The target was the enamine deaminase RidA from an unclassified Arthrobacter.

Target sequence: MKRKLEAATVGPFSAGIISDGICYLSAQGGLDPMTGDVVPGGIRAETRQAMENIAAILASGGMTLDDVLTVTCYLTDISEWPAMNEEYASHFGADQILPARTAVAVAALPLNLRIEIAATARAPR

Starting antibody Fv, with VH and VL each numbered sequentially: VH: EVQLVESGGGLVQPGGSLRLSCAASGFSFSVFGIHWVRQAPGKGLEWVASIDVYSGRTSYADSVKGRFTISADTSKNTAYLQMNSLRAEDTAVYYCARINFSGGVTGGGGAGFAYWGQGTLVTVSS VL: DIQMTQSPSSLSASVGDRVTITCRASQSVDNGVAWYQQKPGKAPKLLIYSASNLQSGVPSRFSGSRSGTDFTLTISSLQPEDFATYYCQQRYGYTRTFGQGTKVEIK

Backbone model:
Amino acid sequence: MKRKLEAATVGPFSAGIISDGICYLSAQGGLDPMTGDVVPGGIRAETRQAMENIAAILASGGMTLDDVLTVTCYLTDISEWPAMNEEYASHFGADQILPARTAVAVAALPLNLRIEIAATARAPR
Amino acid sequence: EVQLVESGGGLVQPGGSLRLSCAASGFSFSVFGIHWVRQAPGKGLEWVASIDVYSGRTSYADSVKGRFTISADTSKNTAYLQMNSLRAEDTAVYYCARINFSGGVTGGGGAGFAYWGQGTLVTVSS
Amino acid sequence: DIQMTQSPSSLSASVGDRVTITCRASQSVDNGVAWYQQKPGKAPKLLIYSASNLQSGVPSRFSGSRSGTDFTLTISSLQPEDFATYYCQQRYGYTRTFGQGTKVEIK
């Protein structure tokens, strides 16, 4: 059965949906959970915060980044991919099986974000 | 429904200590920051401290740095404000608060404090 | 630190009046301003966030606007339940600063 994770959003969407053992996360940007603002520090800082936001939402449903199956990274400037990739990689352990990933450029993101990251994860039934 | 409930206020002498608690329910505690805001009798609002519950990162107003420590225990869905070296000017009602939204792609930036507890009174009297 | 100058400190008005309250930030805060209503003995209630966005459940007679570092809360037609103290709040980085408040009283 379809159920949602309890994370507040401002728009007409859920932060996460669980159905048939899979969690589907809405895309996360580098928004500071204390302020709601885009974090300063450019692509590395935004990637760090986006990954932490994903991890925090997963934790609310009893999951971790080790449960992530797929990742899609949306960048506004593809030249920032190497810096994004270094920060992204730091969130996984050396022996973890890494998620399947797509990284692409897009014309723009809300709030002038440099990156948004969407994910799916395995979930408890 | 989102609820925040403060406790631990009371009467204390200058130089003393108190620990305030903010018990949270009705939302995913780990995805938000928790904030303390105080109001001295007959006065306006003053932000005191904030914590990012997941990362543990903290921020403090200059008036309380070195004396107050904010913390959170995710296993109890509770944030704390440890207040040491209390002064008469720390007398206030202390509220805990949470912003109106967490991460995710939204149409709005710049959150405000949408949820507040009922407040707990701290009186520092010599 | 950033200073918020809120004016007026108090005002008297009748039901149906248009009320405006202003806050000036000492430096640019972009749209990082929120407005709150507080009644005696109660916690503050969020009205407006991000300078102009209406919080869910807040009546549409409340609106917020920005011109540079000047921020305005408007109540288009004052209702009996709107007699309260109003605070603006801004943030710079992690620091949050409230205006001194505006008490709106019944005439």

All structures and effects below were predicted by modelling, and none was measured in an experiment.

## Design 1

The replacements were VH V31A/V105T and VL G32K. VH Val31 had packed against target Ala7, Ala56 and Ile57, and VH Val105 against Pro110 and Glu116, while VL Gly32 had no stable contact. Predicted affinity rose, and this design became the template. The smaller VH Ala31 and more polar VH Thr105 only brushed the target, but VL Lys32 formed a salt bridge with target Asp37, the likeliest source of the gain.

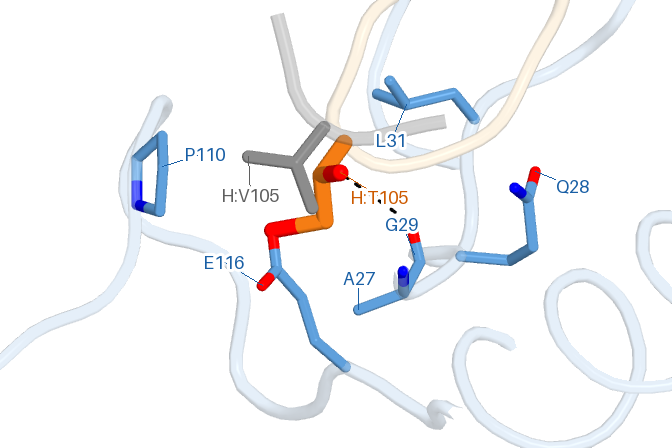
VH V105T near target Gln28, Leu31, Pro110 and Glu116, with the old side chain gray, the new one orange and the target blue. These views use one predicted model apiece and draw its polar contacts as dashes; only those that persist from model to model count as bonds in the text.

## Design 2

In VH S28P/S30V/R57Y/T106Y, the outgoing serines had hydrogen-bonded to target Glu6, Ser60 and Ala56, VH Arg57 had paired with target Asp32, and VH Thr106 had grazed Val10 and Phe13. Predicted binding was greatly reduced. VH Tyr106 reached target Pro110 and Leu111, but the other new residues offered only packing, probably poor compensation for the lost hydrogen bonds and salt bridge.

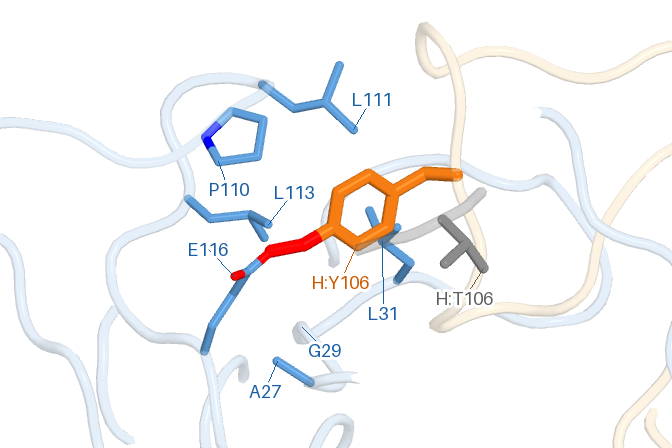
VH T106Y near target Pro110, Leu111 and Glu116.

## Design 3

Next came VH F27V/G33F/D52L/T105F. VH Phe27 and Thr105 had made light contacts, VH Gly33 had a backbone hydrogen bond to target Pro33, and VH Asp52 lay against Pro33 and Met34, near the like-charged Asp32. The modelled interaction got weaker. All the new side chains found packing partners, but the binder shifted, and VH Ser28 lost its hold on target Glu6 and Ser60. The added bulk may have forced that movement.

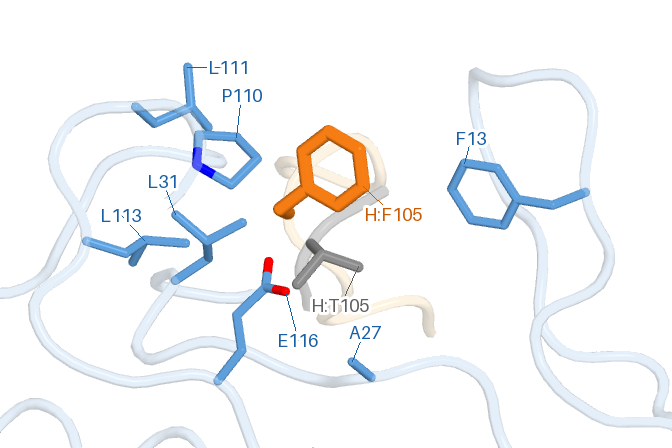
VH T105F near target Phe13, Pro110 and Glu116.

## Design 4

VL K32R/R91L altered two residues that both formed salt bridges with target Asp37. Predicted affinity fell. VL Arg32 kept its bridge, whereas VL Leu91 merely skimmed target Thr35, and the backbone hydrogen bond from VH Gly110 to Asp37 disappeared. Losing the charge at VL position 91 was the more plausible cause.

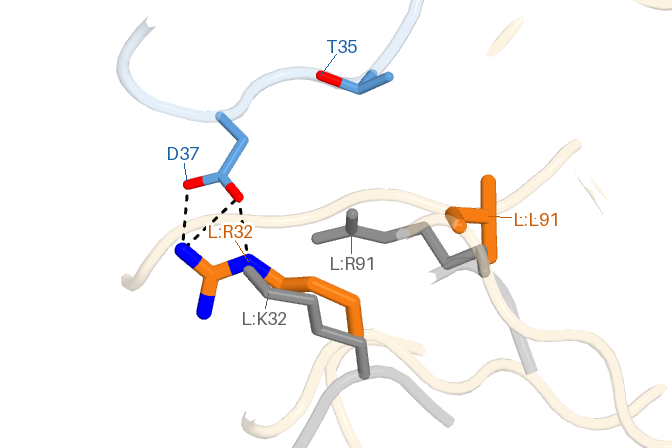
VL K32R/R91L beside target Thr35 and Asp37.

## Design 5

VH D52Y/G108W/G110Y introduced three aromatic residues. VH Asp52 had rested on target Pro33 and Met34, VH Gly108 had grazed Val10 and Gly36, and VH Gly110 had hydrogen-bonded to Asp37. The combination was predicted to diminish binding sharply. VH Tyr52 kept the old packing, VH Tyr110 met target Val10, and VH Trp108 hardly reached Leu111. Backbone bonds to target Asp37 and Pro33 were lost, suggesting that the rings disturbed the loops.

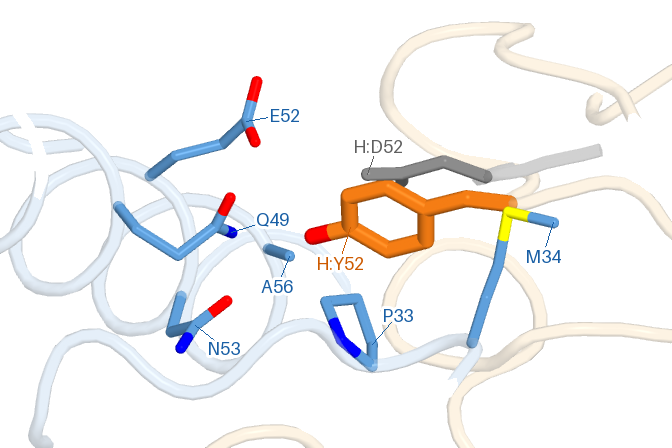
VH D52Y near target Pro33, Met34 and Glu52.

## Design 6

VH S30P was combined with VL Y94G. VH Ser30 had hydrogen-bonded to the backbone of target Ala56, while VL Tyr94 had bonded to Asp32 and packed against it, Met34 and Thr35. Predicted binding was improved, making this the template. VH Pro30 lay against target Ala56 and Ser60 on a helix, and VL Gly94 had no lasting contact. Proline may have stiffened CDR-H1 usefully, but the contacts alone did not explain the gain.

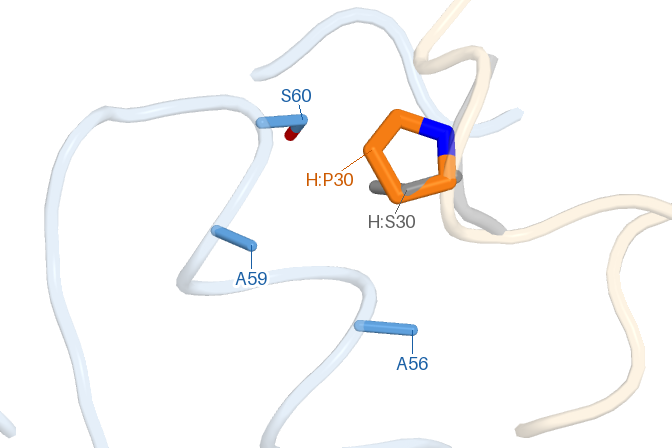
VH S30P beside target Ala56, Ala59 and Ser60.

## Design 7

VH F101L/G103Q/G110K changed CDR-H3. In the new template, VH Phe101 packed on target Val10 and Gly36, the VH Gly103 backbone bonded to Leu31 and Asn53, and VH Gly110 had no stable partner. Predicted binding was essentially unchanged, so the template was kept. VH Leu101 met target Pro33, VH Gln103 engaged Gln28 and Ile57, and VH Lys110 touched Val10, apparently an even exchange.

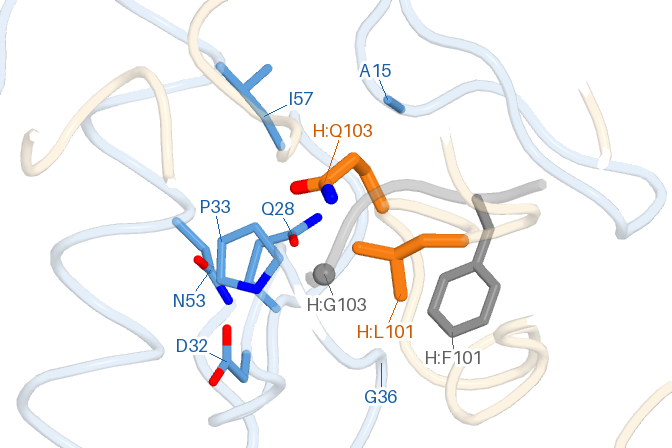
VH F101L/G103Q near target Gln28, Pro33 and Ile57, with the old binder laid onto the new pose.

## Design 8

The replacements VH G26A/S28T and VL K32A affected both chains. VH Gly26 had brushed target Glu6, VH Ser28 had hydrogen-bonded to Glu6 and Ser60, and VL Lys32 had paired with Asp37. Predicted affinity decreased steeply. No reliable binding geometry emerged, so new contacts could not be assigned. Alanine cannot form a salt bridge, but the VH replacements may also have contributed.

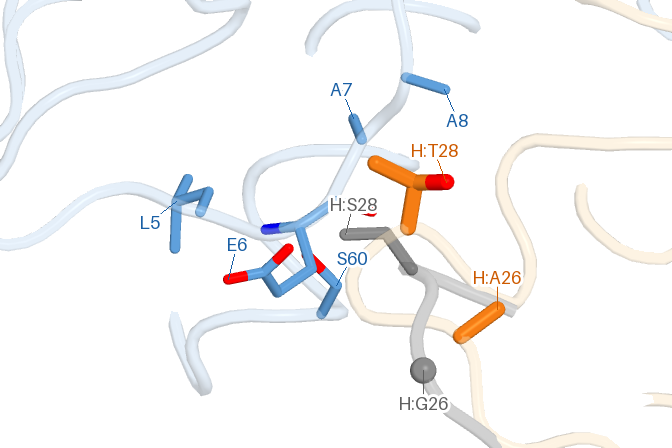
VH G26A/S28T near target Glu6 and Ser60, with the variant laid onto the earlier design's pose.

## Design 9

In VH S102L/G110Y, the serine had hydrogen-bonded to the backbone of target Ala8, and the glycine had lacked a steady contact. Predicted binding was reduced. VH Leu102 packed on target Ala15, VH Tyr110 scarcely touched Val10, and VH Ile99 left Thr35. A small hydroxyl side chain probably suited this exposed target backbone better than leucine did.

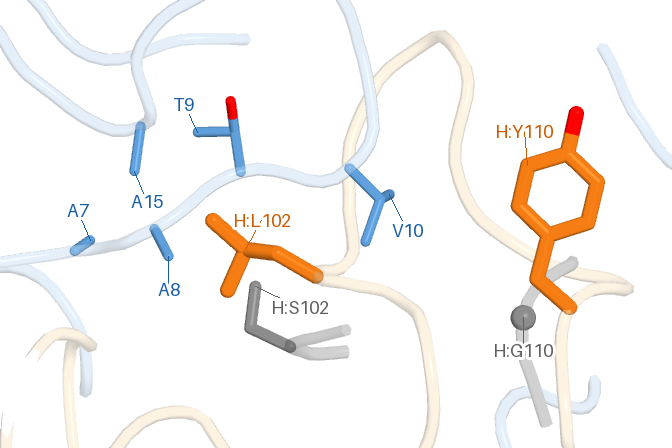
VH S102L/G110Y near target Ala8, Val10 and Ala15.

## Design 10

VH S55P/G104S replaced a CDR-H2 serine that had grazed target Glu52 and a CDR-H3 glycine whose backbone had bonded to Gln28 and Gly29. The modelled interaction got much weaker. VH Pro55 packed on target Glu52 and VH Ser104 on Phe13, without the glycine's bonds, while VH Arg57 switched from Asp32 to Glu52. Even a small side chain may have prevented the close approach that glycine allowed, although the proline could also have been responsible.

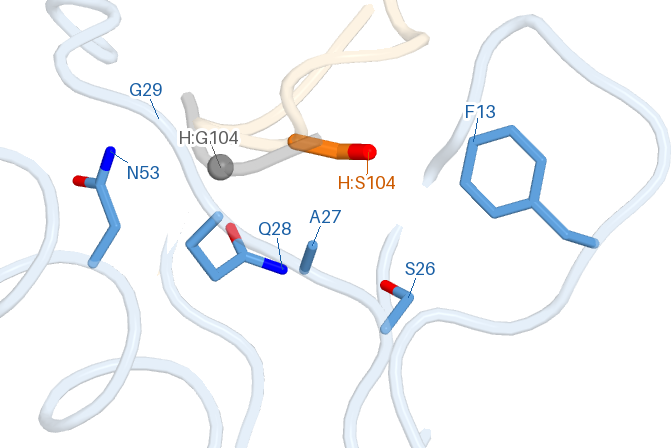
VH G104S near target Phe13, Gln28 and Gly29.

## Design 11

VH S102R/G104Q lengthened two residues that had hydrogen-bonded to target Ala8 and to Gln28 and Gly29, respectively. Predicted affinity decreased. The binder moved, with VH Arg102 bonding to target Asn53 and VH Gln104 packing on Leu31. As in designs 9 and 10, the original hydrogen bonds seemed more valuable than the substitute contacts.

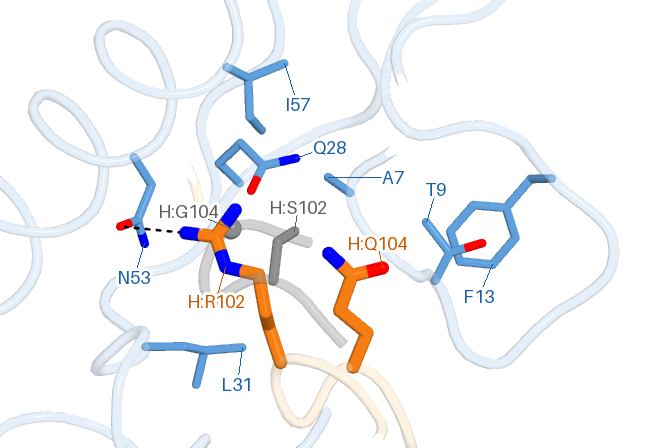
VH S102R/G104Q near target Gln28, Leu31 and Asn53, with the old binder laid onto the new pose.

## Design 12

The next set was VH D52F/I99Q/T105R/T106I. The original residues had packed, in order, on target Pro33 and Met34, Thr35, Thr9, and Glu116. Predicted affinity fell a long way. VH Arg105 gained a salt bridge with target Glu116, and VH Gln99 and Ile106 made new hydrogen bonds. However, the binder shifted, and VH Gly33 and His35 lost their bonds to the backbone of target Pro33 and Met34. Crowding by VH Phe52 was one possible cause.

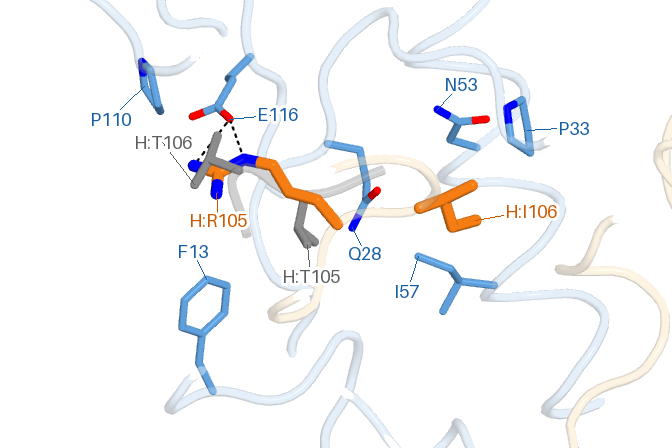
VH T105R/T106I near target Gln28, Asn53, Ile57 and Glu116.

## Design 13

VH P30R/G103S/G107S/G110N replaced the proline beside target Ala56 and Ser60, along with three glycines. Of these, VH Gly103 had bonded to target Leu31 and Asn53, and the others had little or no contact. These replacements were predicted to diminish binding severely. VH Arg30 packed on target Ala56 and Ala59, VH Ser103 on Asn53 and VH Ser107 on Phe13, while VH Asn110 made only glancing contacts. The polar newcomers formed no hydrogen bonds to the target, which may have left the lost ones uncompensated.

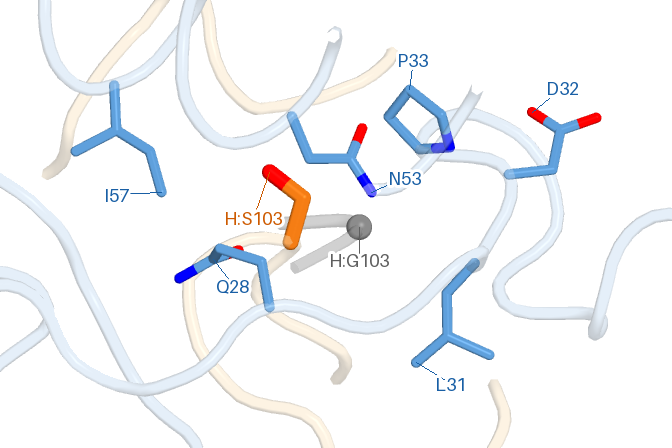
VH G103S near target Leu31, Asn53 and Ile57.

## Design 14

VH F27Y/G104Y/G108F was paired with VL R91Y. VH Phe27 and Gly108 had brushed target Glu6 and Val10, VH Gly104 had bonded to Gln28 and Gly29, and VL Arg91 had engaged Thr35 and Asp37. Predicted binding was drastically reduced, and the complex could not be placed with confidence. A ring at VH position 104 and the missing VL charge were both plausible causes.

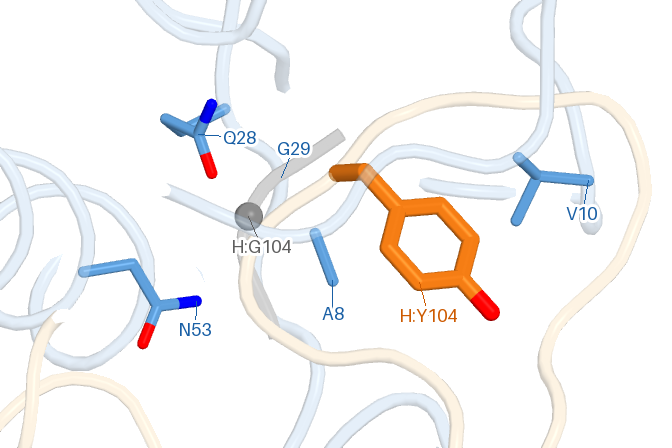
VH G104Y near target Gln28, Gly29 and Asn53.

## Design 15

VH F32Y/Y54L/N100I touched all three VH CDRs. VH Phe32 had packed on target Ala8, which VH Asn100 also grazed, and VH Tyr54 had covered Glu52, Ala55 and Ala56. The modelled interaction became far weaker. With no dependable pose, the cause remained uncertain, though leucine may have covered the target helix less well than tyrosine.

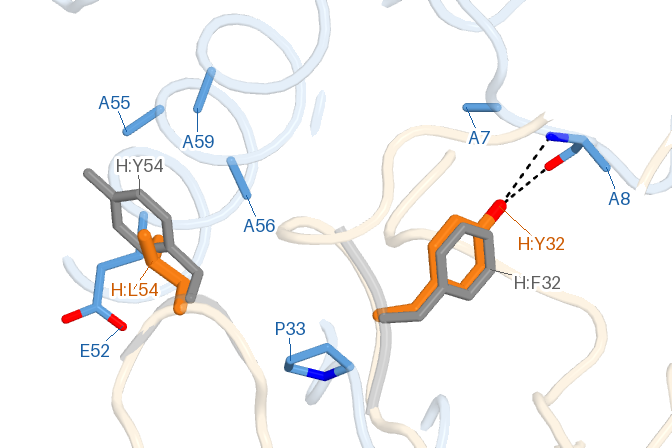
VH F32Y/Y54L near target Ala8, Glu52, Ala55 and Ala56.

## Design 16

VH D52N/F101Y/G103L came with VL G94Y, a reversion at a position then lacking stable contact. VH Asp52 had sat near the acidic target Asp32 and Glu52, VH Phe101 had packed on Val10 and Gly36, and VH Gly103 had bonded to Leu31 and Asn53. Predicted affinity increased, and this design became the template. VH Asn52 hydrogen-bonded to target Asp32, probably turning repulsion into attraction without adding bulk. VH Tyr101 packed on target Leu31 and Pro33, VH Leu103 on Glu6, Ala15 and Ile57, and VL Tyr94 on Met34 and Thr35. Their separate contributions were unresolved.

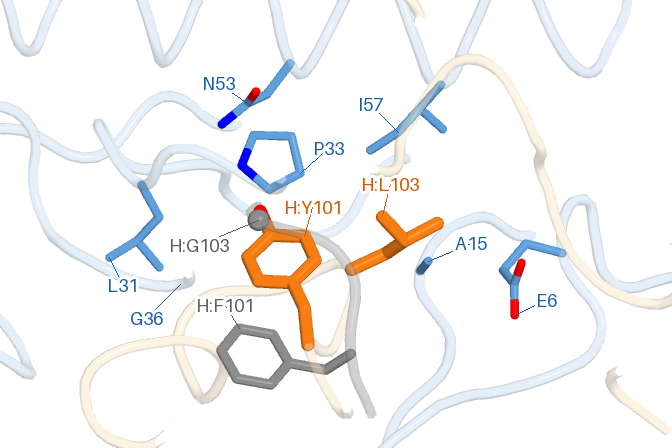
VH F101Y/G103L near target Leu31, Pro33, Ala15 and Ile57, with the old binder laid onto the new pose.

## What the predictions favored

Design 16 was the best overall, with a confidently modelled interface and far stronger predicted binding than the starting antibody. It carried VH S30P/V31A/D52N/F101Y/G103L/V105T and VL G32K.

Final sequence: VH: EVQLVESGGGLVQPGGSLRLSCAASGFSFPAFGIHWVRQAPGKGLEWVASINVYSGRTSYADSVKGRFTISADTSKNTAYLQMNSLRAEDTAVYYCARINYSLGTTGGGGAGFAYWGQGTLVTVSS VL: DIQMTQSPSSLSASVGDRVTITCRASQSVDNKVAWYQQKPGKAPKLLIYSASNLQSGVPSRFSGSRSGTDFTLTISSLQPEDFATYYCQQRYGYTRTFGQGTKVEIK

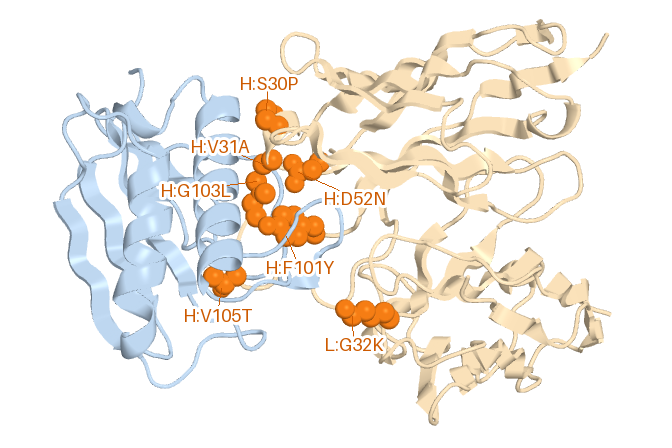
The final complex, with the target pale blue, the binder pale orange and side chains differing from the start as orange spheres.

The predictions favored a firm hold on the target segment from Asp32 to Asp37. Positive side chains at VL 32 and 91 paired with target Asp37, while VH Arg57 and a compact, neutral VH Asn52 engaged Asp32. VH His35, Ile99 and Tyr101 and VL Tyr94 packed along the intervening residues.

On the target helix, the models favored small residues at VH 30 and 31, an aromatic at VH 54 and a hydrophobic side chain at VH 103 reaching Ile57. Serines at VH 28 and 102 supplied hydrogen bonds to the target's N-terminal loop, and glycine remained preferred at VH 104.

Because replacements always came in groups, these preferences were inferences. The predictions argued against large hydrophobic residues at VH 52, removing the positive charges near target Asp37, enlarging VH 102 or 104, and putting aromatic rings in place of CDR-H3 glycines.